# Side-chain changes in a helical minibinder against a Deferribacter DUF721 protein

The site on this DUF721 domain-containing protein from Deferribacter posed a mixed chemical problem. Aliphatic and aromatic side chains from helices and strands lay among lysines, arginines and exposed backbone groups, so a binder had to cover greasy surface without stranding polar atoms. All structures and outcomes described here were computed, and none came from an assay.

Target sequence: MKKINEVLNETLPKSISKTLSIVKLWREVCGDFISKLTIPLIIKDGILYVATSEHILKNEFSFVKDEIIERLNSFGLGIKDIRIILQFVEKKDTESVKFREITDKEKMIVERYANRIQDENLREKFKGAMLAYFKRYSLKDFINGNLDVE

Starting binder, with two helices and 78 residues: SSQEELQAELQELEEVLMILFEFILDIQEFIEEFKRNNSGGDDEETLRQLEEPRRILLRQFIKVYEEVLKLADQLQEQ

Predicted structure:
Amino acid sequence: MKKINEVLNETLPKSISKTLSIVKLWREVCGDFISKLTIPLIIKDGILYVATSEHILKNEFSFVKDEIIERLNSFGLGIKDIRIILQFVEKKDTESVKFREITDKEKMIVERYANRIQDENLREKFKGAMLAYFKRYSLKDFINGNLDVE
Amino acid sequence: SSQEELQAELQELEEVLMILFEFILDIQEFIEEFKRNNSGGDDEETLRQLEEPRRILLRQFIKVYEEVLKLADQLQEQ
């Protein structure tokens, strides 16, 4: 009879299983200082993306990046690179935000991305987040050239 | 039964997370390309306007991501 952990590992999506392994190893691999200030997120094409709210940590991480990759790969995780994503928490509300009118192209992009999600509840939450984004920010100069809605 | 429901929920959540993350990365790559093409640095306000949506979406992503990790950890049971 298989142990419960073996059954769960066999049925977890591979990306989540790798991420969970990294999260559990993260303090051991990068030490207390870095692990308290960072969140390992997702692996895409062999790149581990790590979020931090500490801008200066981006530079400090570069000194130890190769060693962290080596340690992660000693566990068979297949990491090619680590990239830092900065997450600033700015609560300095700049008063009221003026909303812009969302274009038809932007609505189509939202539907294109949302339609990839099968669960209706999650789809509506994702759609809401993307609509909130476009109500504040124009797609015109940023995404029009990078997202083909056809 | 409840384990099967959690497994299906995790798979669906992973699809959502990957889609959202790809969008965040597209925004980040656009910002980095903008910086390279505008090396003068005179467009700092434009950069702030581009960075804010990326940070908002990333915050939402992290909230969902942490719930996914909690569910995955529950499936493994301590």

Each trial changed the binder and was compared with the working design, the best one up to that point.

## Trial 1: Q28D+L69F

Gln28 in helix 1 grazed target Ile84 and Ile85, while Leu69 in helix 2 lay lightly against target Thr19, Leu20 and Val23. The variant was predicted to bind far worse and had no reliable placement. A phenyl ring may have crowded the target helix, although the two changes were not separated.

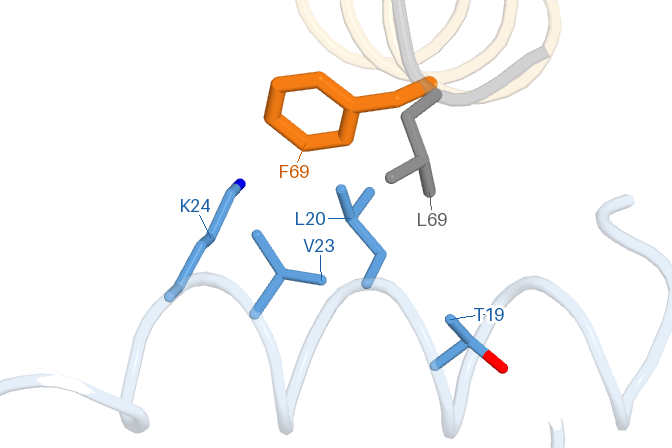
L69F beside target Thr19, Leu20, Val23 and Lys24, with the old side chain gray, the new one orange and target residues blue. Dashes in these pictures mark polar contacts in a single prediction; a bond that most other predictions lack is treated as absent in the text.

## Trial 2: E32D+L58F+I62Y+L75Y

Glu32 in helix 1 had no stable partner. In helix 2, Leu58 contacted target Ile85 and Gln87, Ile62 skimmed target Ile39, Leu41 and Ala51, and Leu75 met target Leu8. A predicted gain made this the working design.

In a shifted pose, Phe58 covered target Leu41, Gln87 and Val89, Tyr62 covered Ile39, Leu41 and Val89, and Tyr75 reached Thr11 and Leu12. Asp32 stayed free. The larger rings probably covered more nonpolar surface, but none could be credited alone.

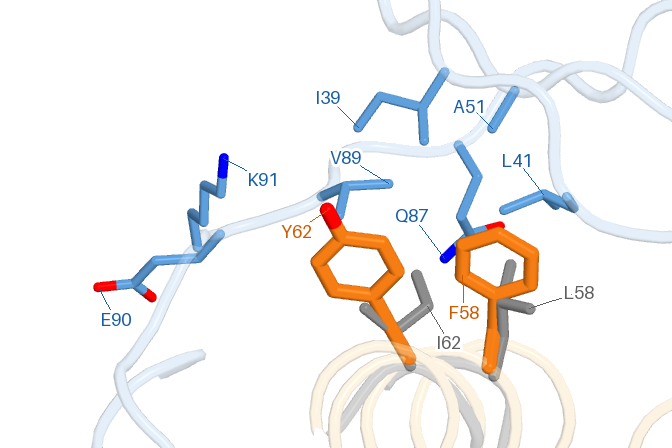
L58F+I62Y with target Ile39, Leu41, Gln87 and Val89.

## Trial 3: E12S+V16I

Glu12 and Val16, a turn apart in helix 1, both rested on target Phe99. Changing them gave a predicted loss. The binder moved, leaving Ile16 against target Leu122 and Ser12 only brushing it, so the lost Phe99 packing may have mattered.

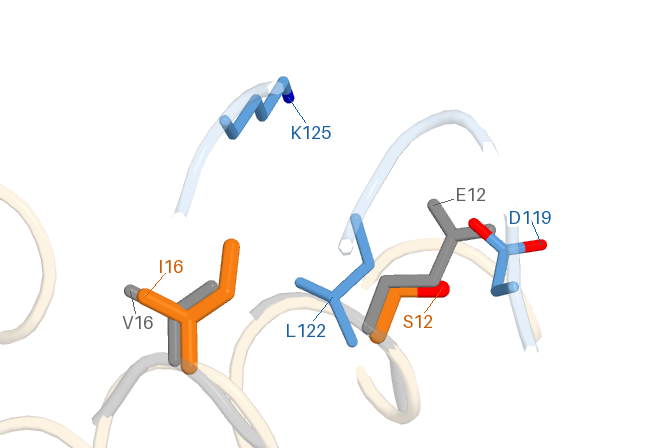
E12S+V16I near target Asp119, Leu122 and Lys125.

## Trial 4: V16A+Q49R+E52D+I56V

Val16 contacted target Phe99. In helix 2, Gln49 grazed target Arg116 and Gln118, Glu52 formed a salt bridge with Arg116, and Ile56 met target Phe142 and Asn146. This set was predicted to bind worse.

The pose shifted, bringing Ala16 to target Phe126 and Arg49 into a backbone-mediated hydrogen bond with target Tyr137. Asp52 lost the salt bridge and Val56 had no lasting contact, suggesting that the shorter side chains fell out of reach.

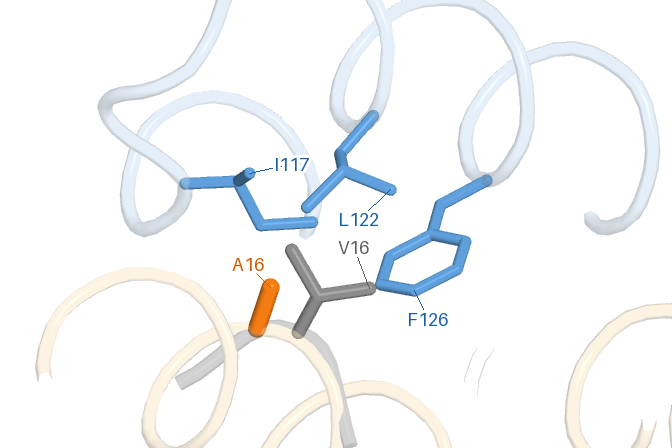
V16A near target Ile117, Leu122 and Phe126.

## Trial 5: E22G+L50A+E67D

Glu22 in helix 1 lay against target Lys44, and Leu50 in helix 2 against target Leu122. Glu67 paired with target Arg136 and hydrogen-bonded to Tyr137 and the Val97 backbone. Predicted binding was essentially unchanged, and the working design stayed.

Gly22 and Ala50 lost their contacts, and Asp67 kept only the Tyr137 bond. A new salt bridge from binder Glu12 to target Arg136 may have compensated.

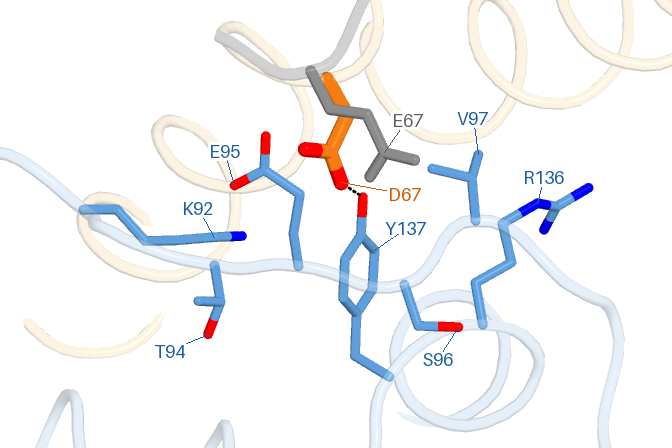
E67D with target Val97, Arg136 and Tyr137.

## Trial 6: F23L+L50M+R55Q+F58E

Phe23 in helix 1 nestled among target Leu122, Lys125, Phe126 and Ala129. Leu50 met target Leu122, Arg55 brushed Gln87, and Phe58 covered Leu41, Gln87 and Val89. The predicted loss was large, with no dependable pose. Removing two rings and placing a carboxylate over nonpolar target residues was a plausible cause.

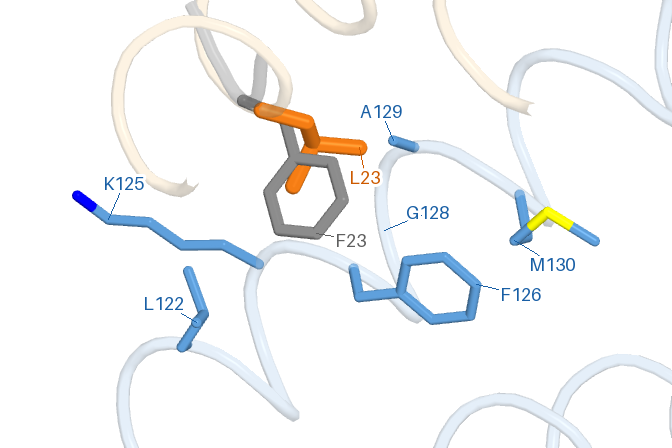
F23L among target Leu122, Lys125, Phe126 and Ala129.

## Trial 7: V16E+Y65Q

Val16 touched target Phe99, while Tyr65 in helix 2 lay on target Thr19 and Leu41 and hydrogen-bonded to the Pro40 backbone. The pair was predicted to bind worse.

In the shifted complex, Glu16 met target Val97 and Arg136, and Gln65 bonded to the backbone of Pro40 and Leu41. Since position 65 kept a polar anchor, the new charge at 16 and the lost Phe99 packing may have been responsible.

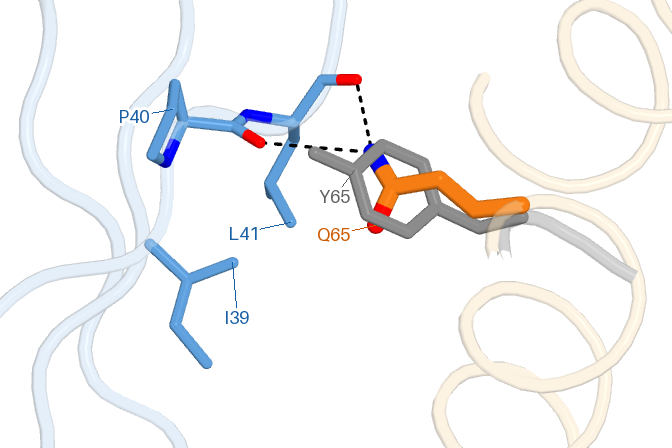
Y65Q beside target Ile39, Pro40 and Leu41.

## Trial 8: L25M+E52D+E67D+Y75M

Leu25 in helix 1 rested on target Tyr49, and Tyr75 on target Thr11 and Leu12. Glu52 paired with target Arg116, and Glu67 engaged target Val97, Arg136 and Tyr137. A predicted loss followed.

Met25 retained Tyr49, but Met75 kept only Leu12, and both aspartates lost their salt bridges. E67D had already appeared in a neutral set, so the other changes seemed likelier causes.

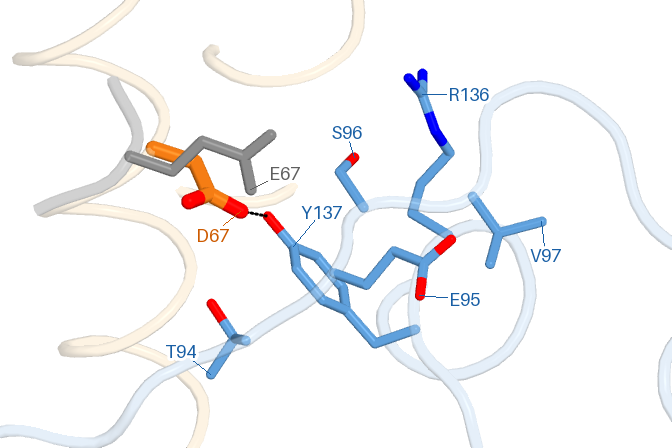
E67D near target Thr94, Val97, Arg136 and Tyr137.

## Trial 9: E9Y+M18L+Y65F+D73F

In helix 1, Glu9 paired with target Arg136 and Met18 touched target Ile42. In helix 2, Tyr65 bonded to the target Pro40 backbone and Asp73 paired with target Lys24. The variant was predicted to bind worse.

As the pose shifted, Leu18 kept Ile42, Phe65 stayed on target Thr19 and Leu41, and Phe73 spread over Leu20, Val23 and Lys24. Tyr9 found no partner. The added packing apparently did not repay the lost salt bridges and hydrogen bond.

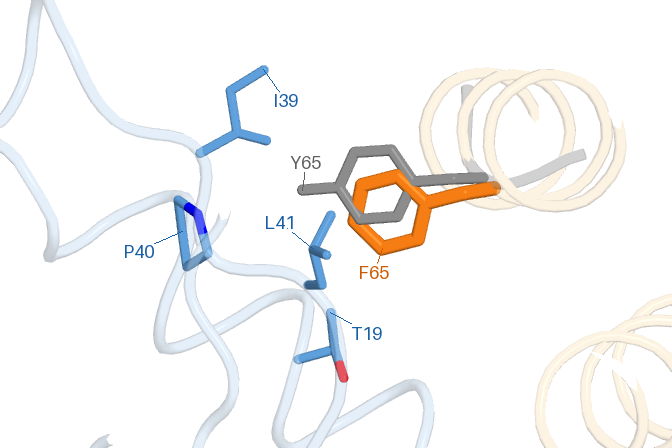
Y65F with target Thr19, Pro40 and Leu41.

## Trial 10: F21I+R59K

Phe21 in helix 1 spanned the target strand residues Ile42, Tyr49 and Ile85. Arg59 in helix 2 paired with target Glu90 and both touched and hydrogen-bonded to Gly145. The outcome was a large predicted loss.

Lys59 preserved both polar interactions, whereas Ile21 reached only Ile42. This pointed to the missing ring, since a shorter, branched side chain could not span the patch.

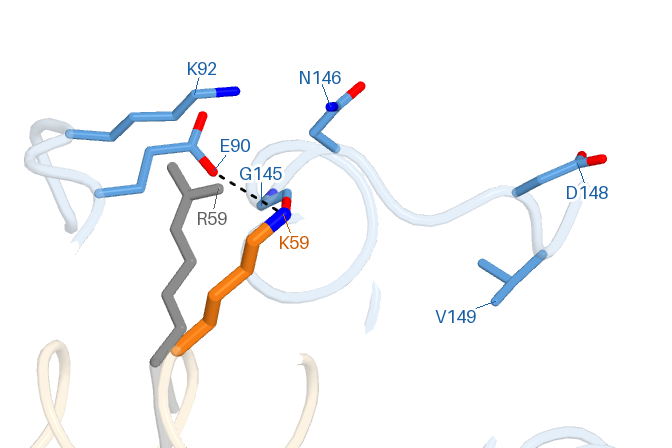
R59K near target Glu90, Gly145 and Asn146.

## Trial 11: L25V+Y65F

Leu25 contacted target Tyr49, and Tyr65 combined packing on target Thr19 and Leu41 with its Pro40 backbone bond. These conservative changes were predicted to bind worse. Both new residues kept their packing partners, but Phe65 lacked the hydroxyl, which may have left a target backbone group unsatisfied.

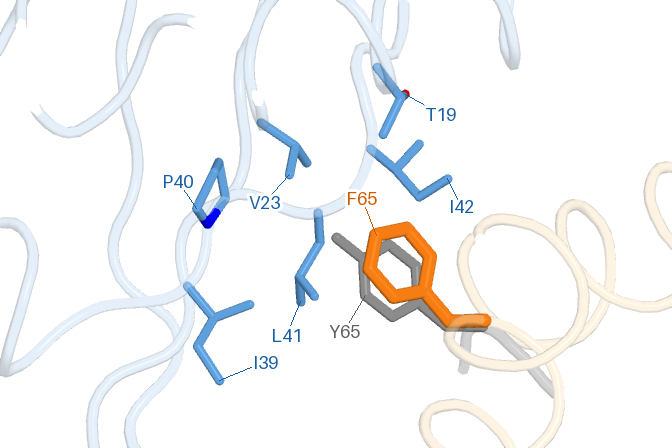
Y65F among target Thr19, Val23, Pro40 and Leu41.

## Trial 12: L25S+D26S+Y65L

Leu25 lay on target Tyr49, neighboring Asp26 formed a salt bridge with target Lys125, and Tyr65 engaged target Thr19, Pro40 and Leu41. Predicted binding was far worse, and the complex could not be placed reliably. The cost probably came from surrendering nonpolar packing, a charge pair and a hydrogen-bond donor together.

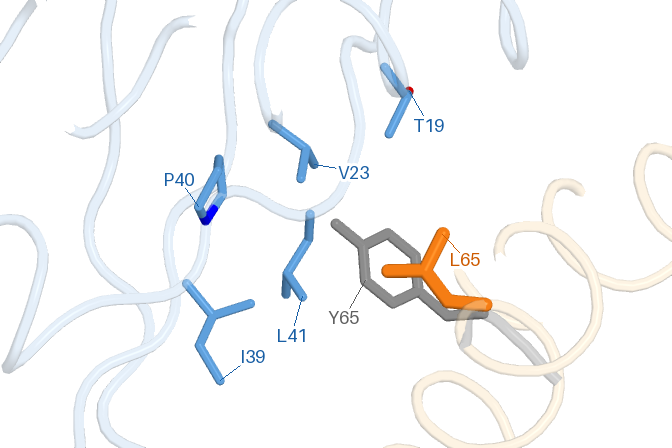
Y65L against target Thr19, Ile39, Pro40 and Leu41.

## Trial 13: L13Y+E22D+L25W+E66Y

In helix 1, Leu13, Glu22 and Leu25 touched target Arg136, Lys44 and Tyr49, respectively. Glu66 in helix 2 skimmed target Lys91, Lys92 and Thr94. The combination brought a predicted loss.

Tyr13 added target Phe99 and a hydrogen bond to Arg136, Asp22 paired with Lys44, Trp25 added Ile85, and Tyr66 engaged Glu90 through Lys92. Binder Phe58 lost target Val89, but the contacts did not clearly explain the result.

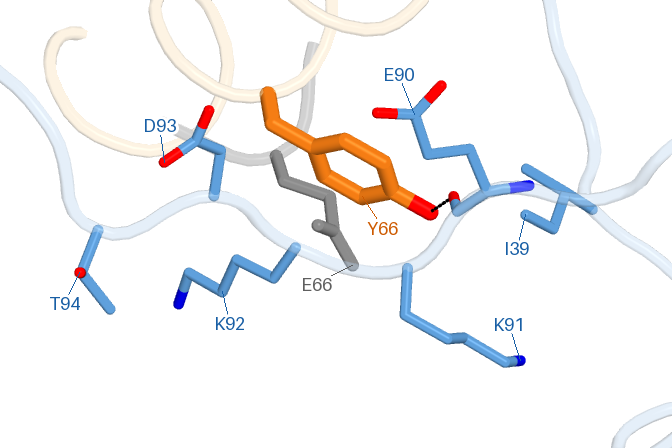
E66Y beside target Glu90, Lys91, Lys92 and Thr94.

## Trial 14: Q28D+D73E

Gln28 now had no stable partner, and Asp73 formed a salt bridge with target Lys24. This variant was predicted to bind better and became the working design.

Asp28 remained free, Glu73 only grazed target Leu20 and Lys24, and binder Leu50 picked up target Ile117. These contacts offered no clear explanation. The tolerance of Asp28 here did, however, cast suspicion on L69F in trial 1.

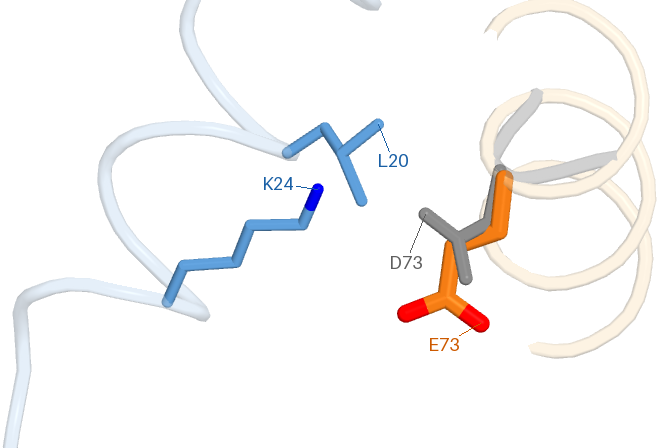
D73E with target Leu20 and Lys24.

## Trial 15: E9F+F21K+Q60I

Glu9 paired with target Arg136, Phe21 covered target Ile42, Tyr49 and Ile85, and Gln60 in helix 2 lay against target Tyr133 and Phe142. A large predicted loss resulted, without a credible pose. Lysine probably suited the nonpolar strand patch poorly, consistent with the earlier loss when Phe21 was replaced.

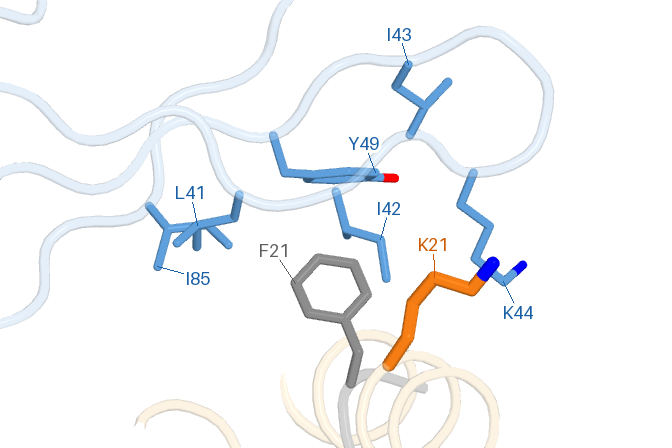
F21K facing target Ile42, Lys44, Tyr49 and Ile85.

## Trial 16: E12T+L13I+I56L+K63P

Glu12 touched target Phe99, Leu13 touched Arg136, and Ile56 met Tyr113, Phe142 and Asn146. Lys63, midway along helix 2, contacted target Thr94 and bonded to the Asp141 backbone. The variant was predicted to bind far worse, and its placement was uncertain. Proline lacks a backbone amide hydrogen and may have disrupted the helix.

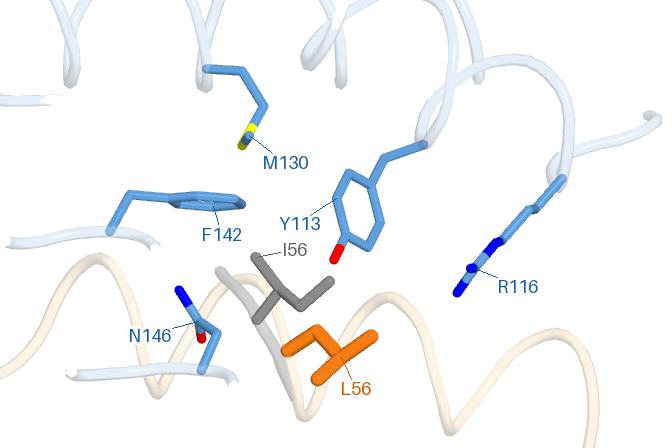
I56L near target Tyr113, Phe142 and Asn146.

## Trial 17: L17I+D26W+Q60W

Leu17 in helix 1 met target Ile42, Asp26 paired with target Lys125, and Gln60 touched target Tyr133 and Phe142. This set yielded a predicted loss.

Ile17 kept Ile42, Trp26 traded the salt bridge for target Leu122, and Trp60 added target Ala129 and Met130. Binder Ile19 and Phe30 lost contacts, suggesting that the bulky indoles disturbed nearby packing.

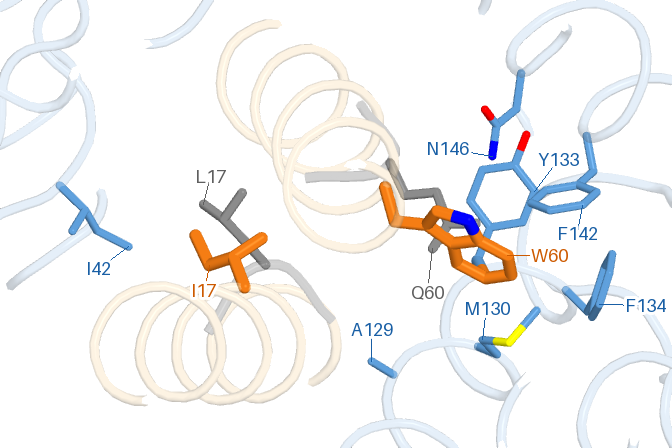
L17I+Q60W with target Ile42, Met130, Tyr133 and Phe142.

## Trial 18: Q3A+E22D+V68A

Gln3, near the binder's N-terminus, had no lasting contact. Glu22 lay against target Lys44, and Val68 in helix 2 against target Ile16. The changes gave a predicted gain and were carried forward.

Ala3 stayed free, Asp22 formed a salt bridge with Lys44, and Ala68 still touched Ile16. Binder Leu10 gained target Pro13, and Glu14 bonded to the target Ser15 backbone. The smaller residue at 68 may have allowed closer seating. The salt bridge could also have helped, though it had accompanied a loss in trial 13.

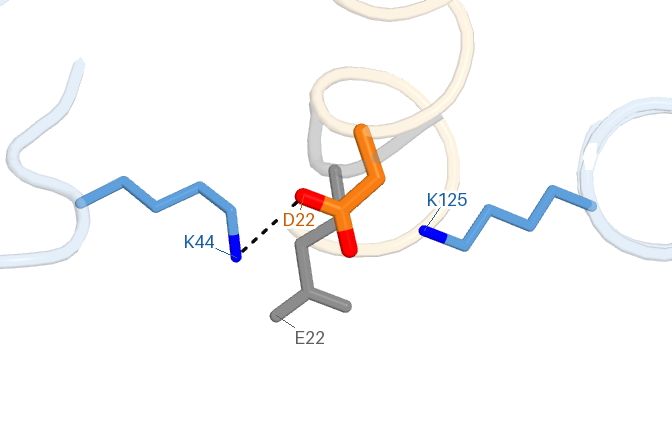
E22D with target Lys44 and Lys125.

## Trial 19: E29D+R55N+Y65Q+Q76L

Glu29 in helix 1 had no stable partner, and Arg55 brushed target Gln87. Tyr65 touched target Thr19, Ile39 and Leu41 and bonded to the Pro40 backbone. Gln76, near the C-terminus, met target Leu12 and hydrogen-bonded to Lys24. The variant was predicted to bind better and replaced the working design.

Asp29 stayed free, Asn55 reached target Val89, Gln65 bonded to the Pro40 and Leu41 backbone, and Leu76 rested on Asn9 and Leu12. Binder Phe58, Arg59 and Tyr62 gained contacts with target Ile85, Val89 and Gln87, respectively. A snugger fit there may explain the gain, but Y65Q had also appeared in a losing pair and could not be credited alone.

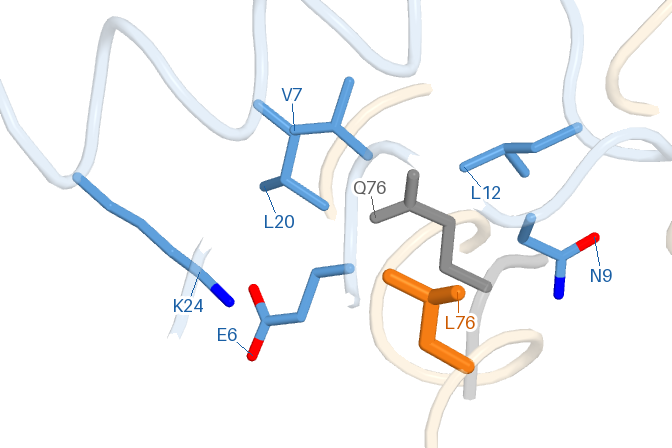
Q76L near target Asn9, Leu12, Leu20 and Lys24.

## The resulting design

The best design combined the changes from trials 2, 14, 18 and 19. It was predicted to bind far better than the start, with a confidently modelled interface.

Final sequence: SSAEELQAELQELEEVLMILFDFILDIDDFIDEFKRNNSGGDDEETLRQLEEPRNILFRQFYKVQEEALKLAEQYLEQ

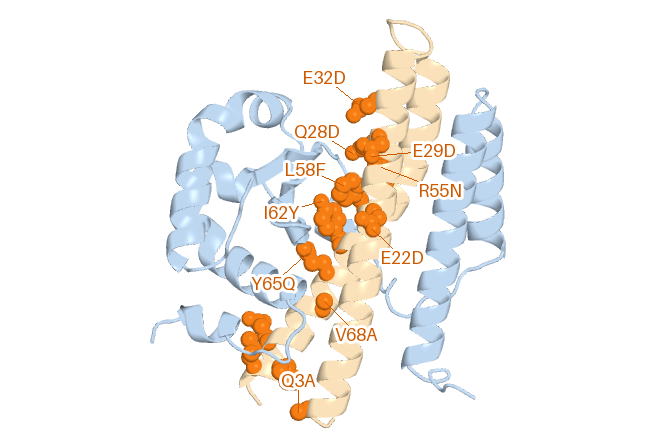
The final complex, with the target pale blue, the binder pale orange and side chains that differ from the start as orange spheres.

## What the target wanted from a binder

The predictions favored aromatic cover over the target's strands: binder Phe21 on Ile42, Tyr49 and Ile85, with Phe58, Phe61 and Tyr62 around Leu41. Position 65 appeared to need a donor for the target backbone near Pro40, supplied by tyrosine or glutamine. Along the target's N-terminal region, the favored design placed a small residue at 68, leucines at 69 and 76, and tyrosine at 75. Its acidic residues at 22 and 73 paired with target Lys44 and Lys24, although a set that removed the acid at 22 was neutral.

Predicted losses accompanied replacing Phe21, placing charge at 58, a purely nonpolar side chain at 65, phenylalanine at 69 and proline within helix 2. Added bulk often made new contacts without improving predicted binding. Because every trial combined changes, these preferences remained inferences.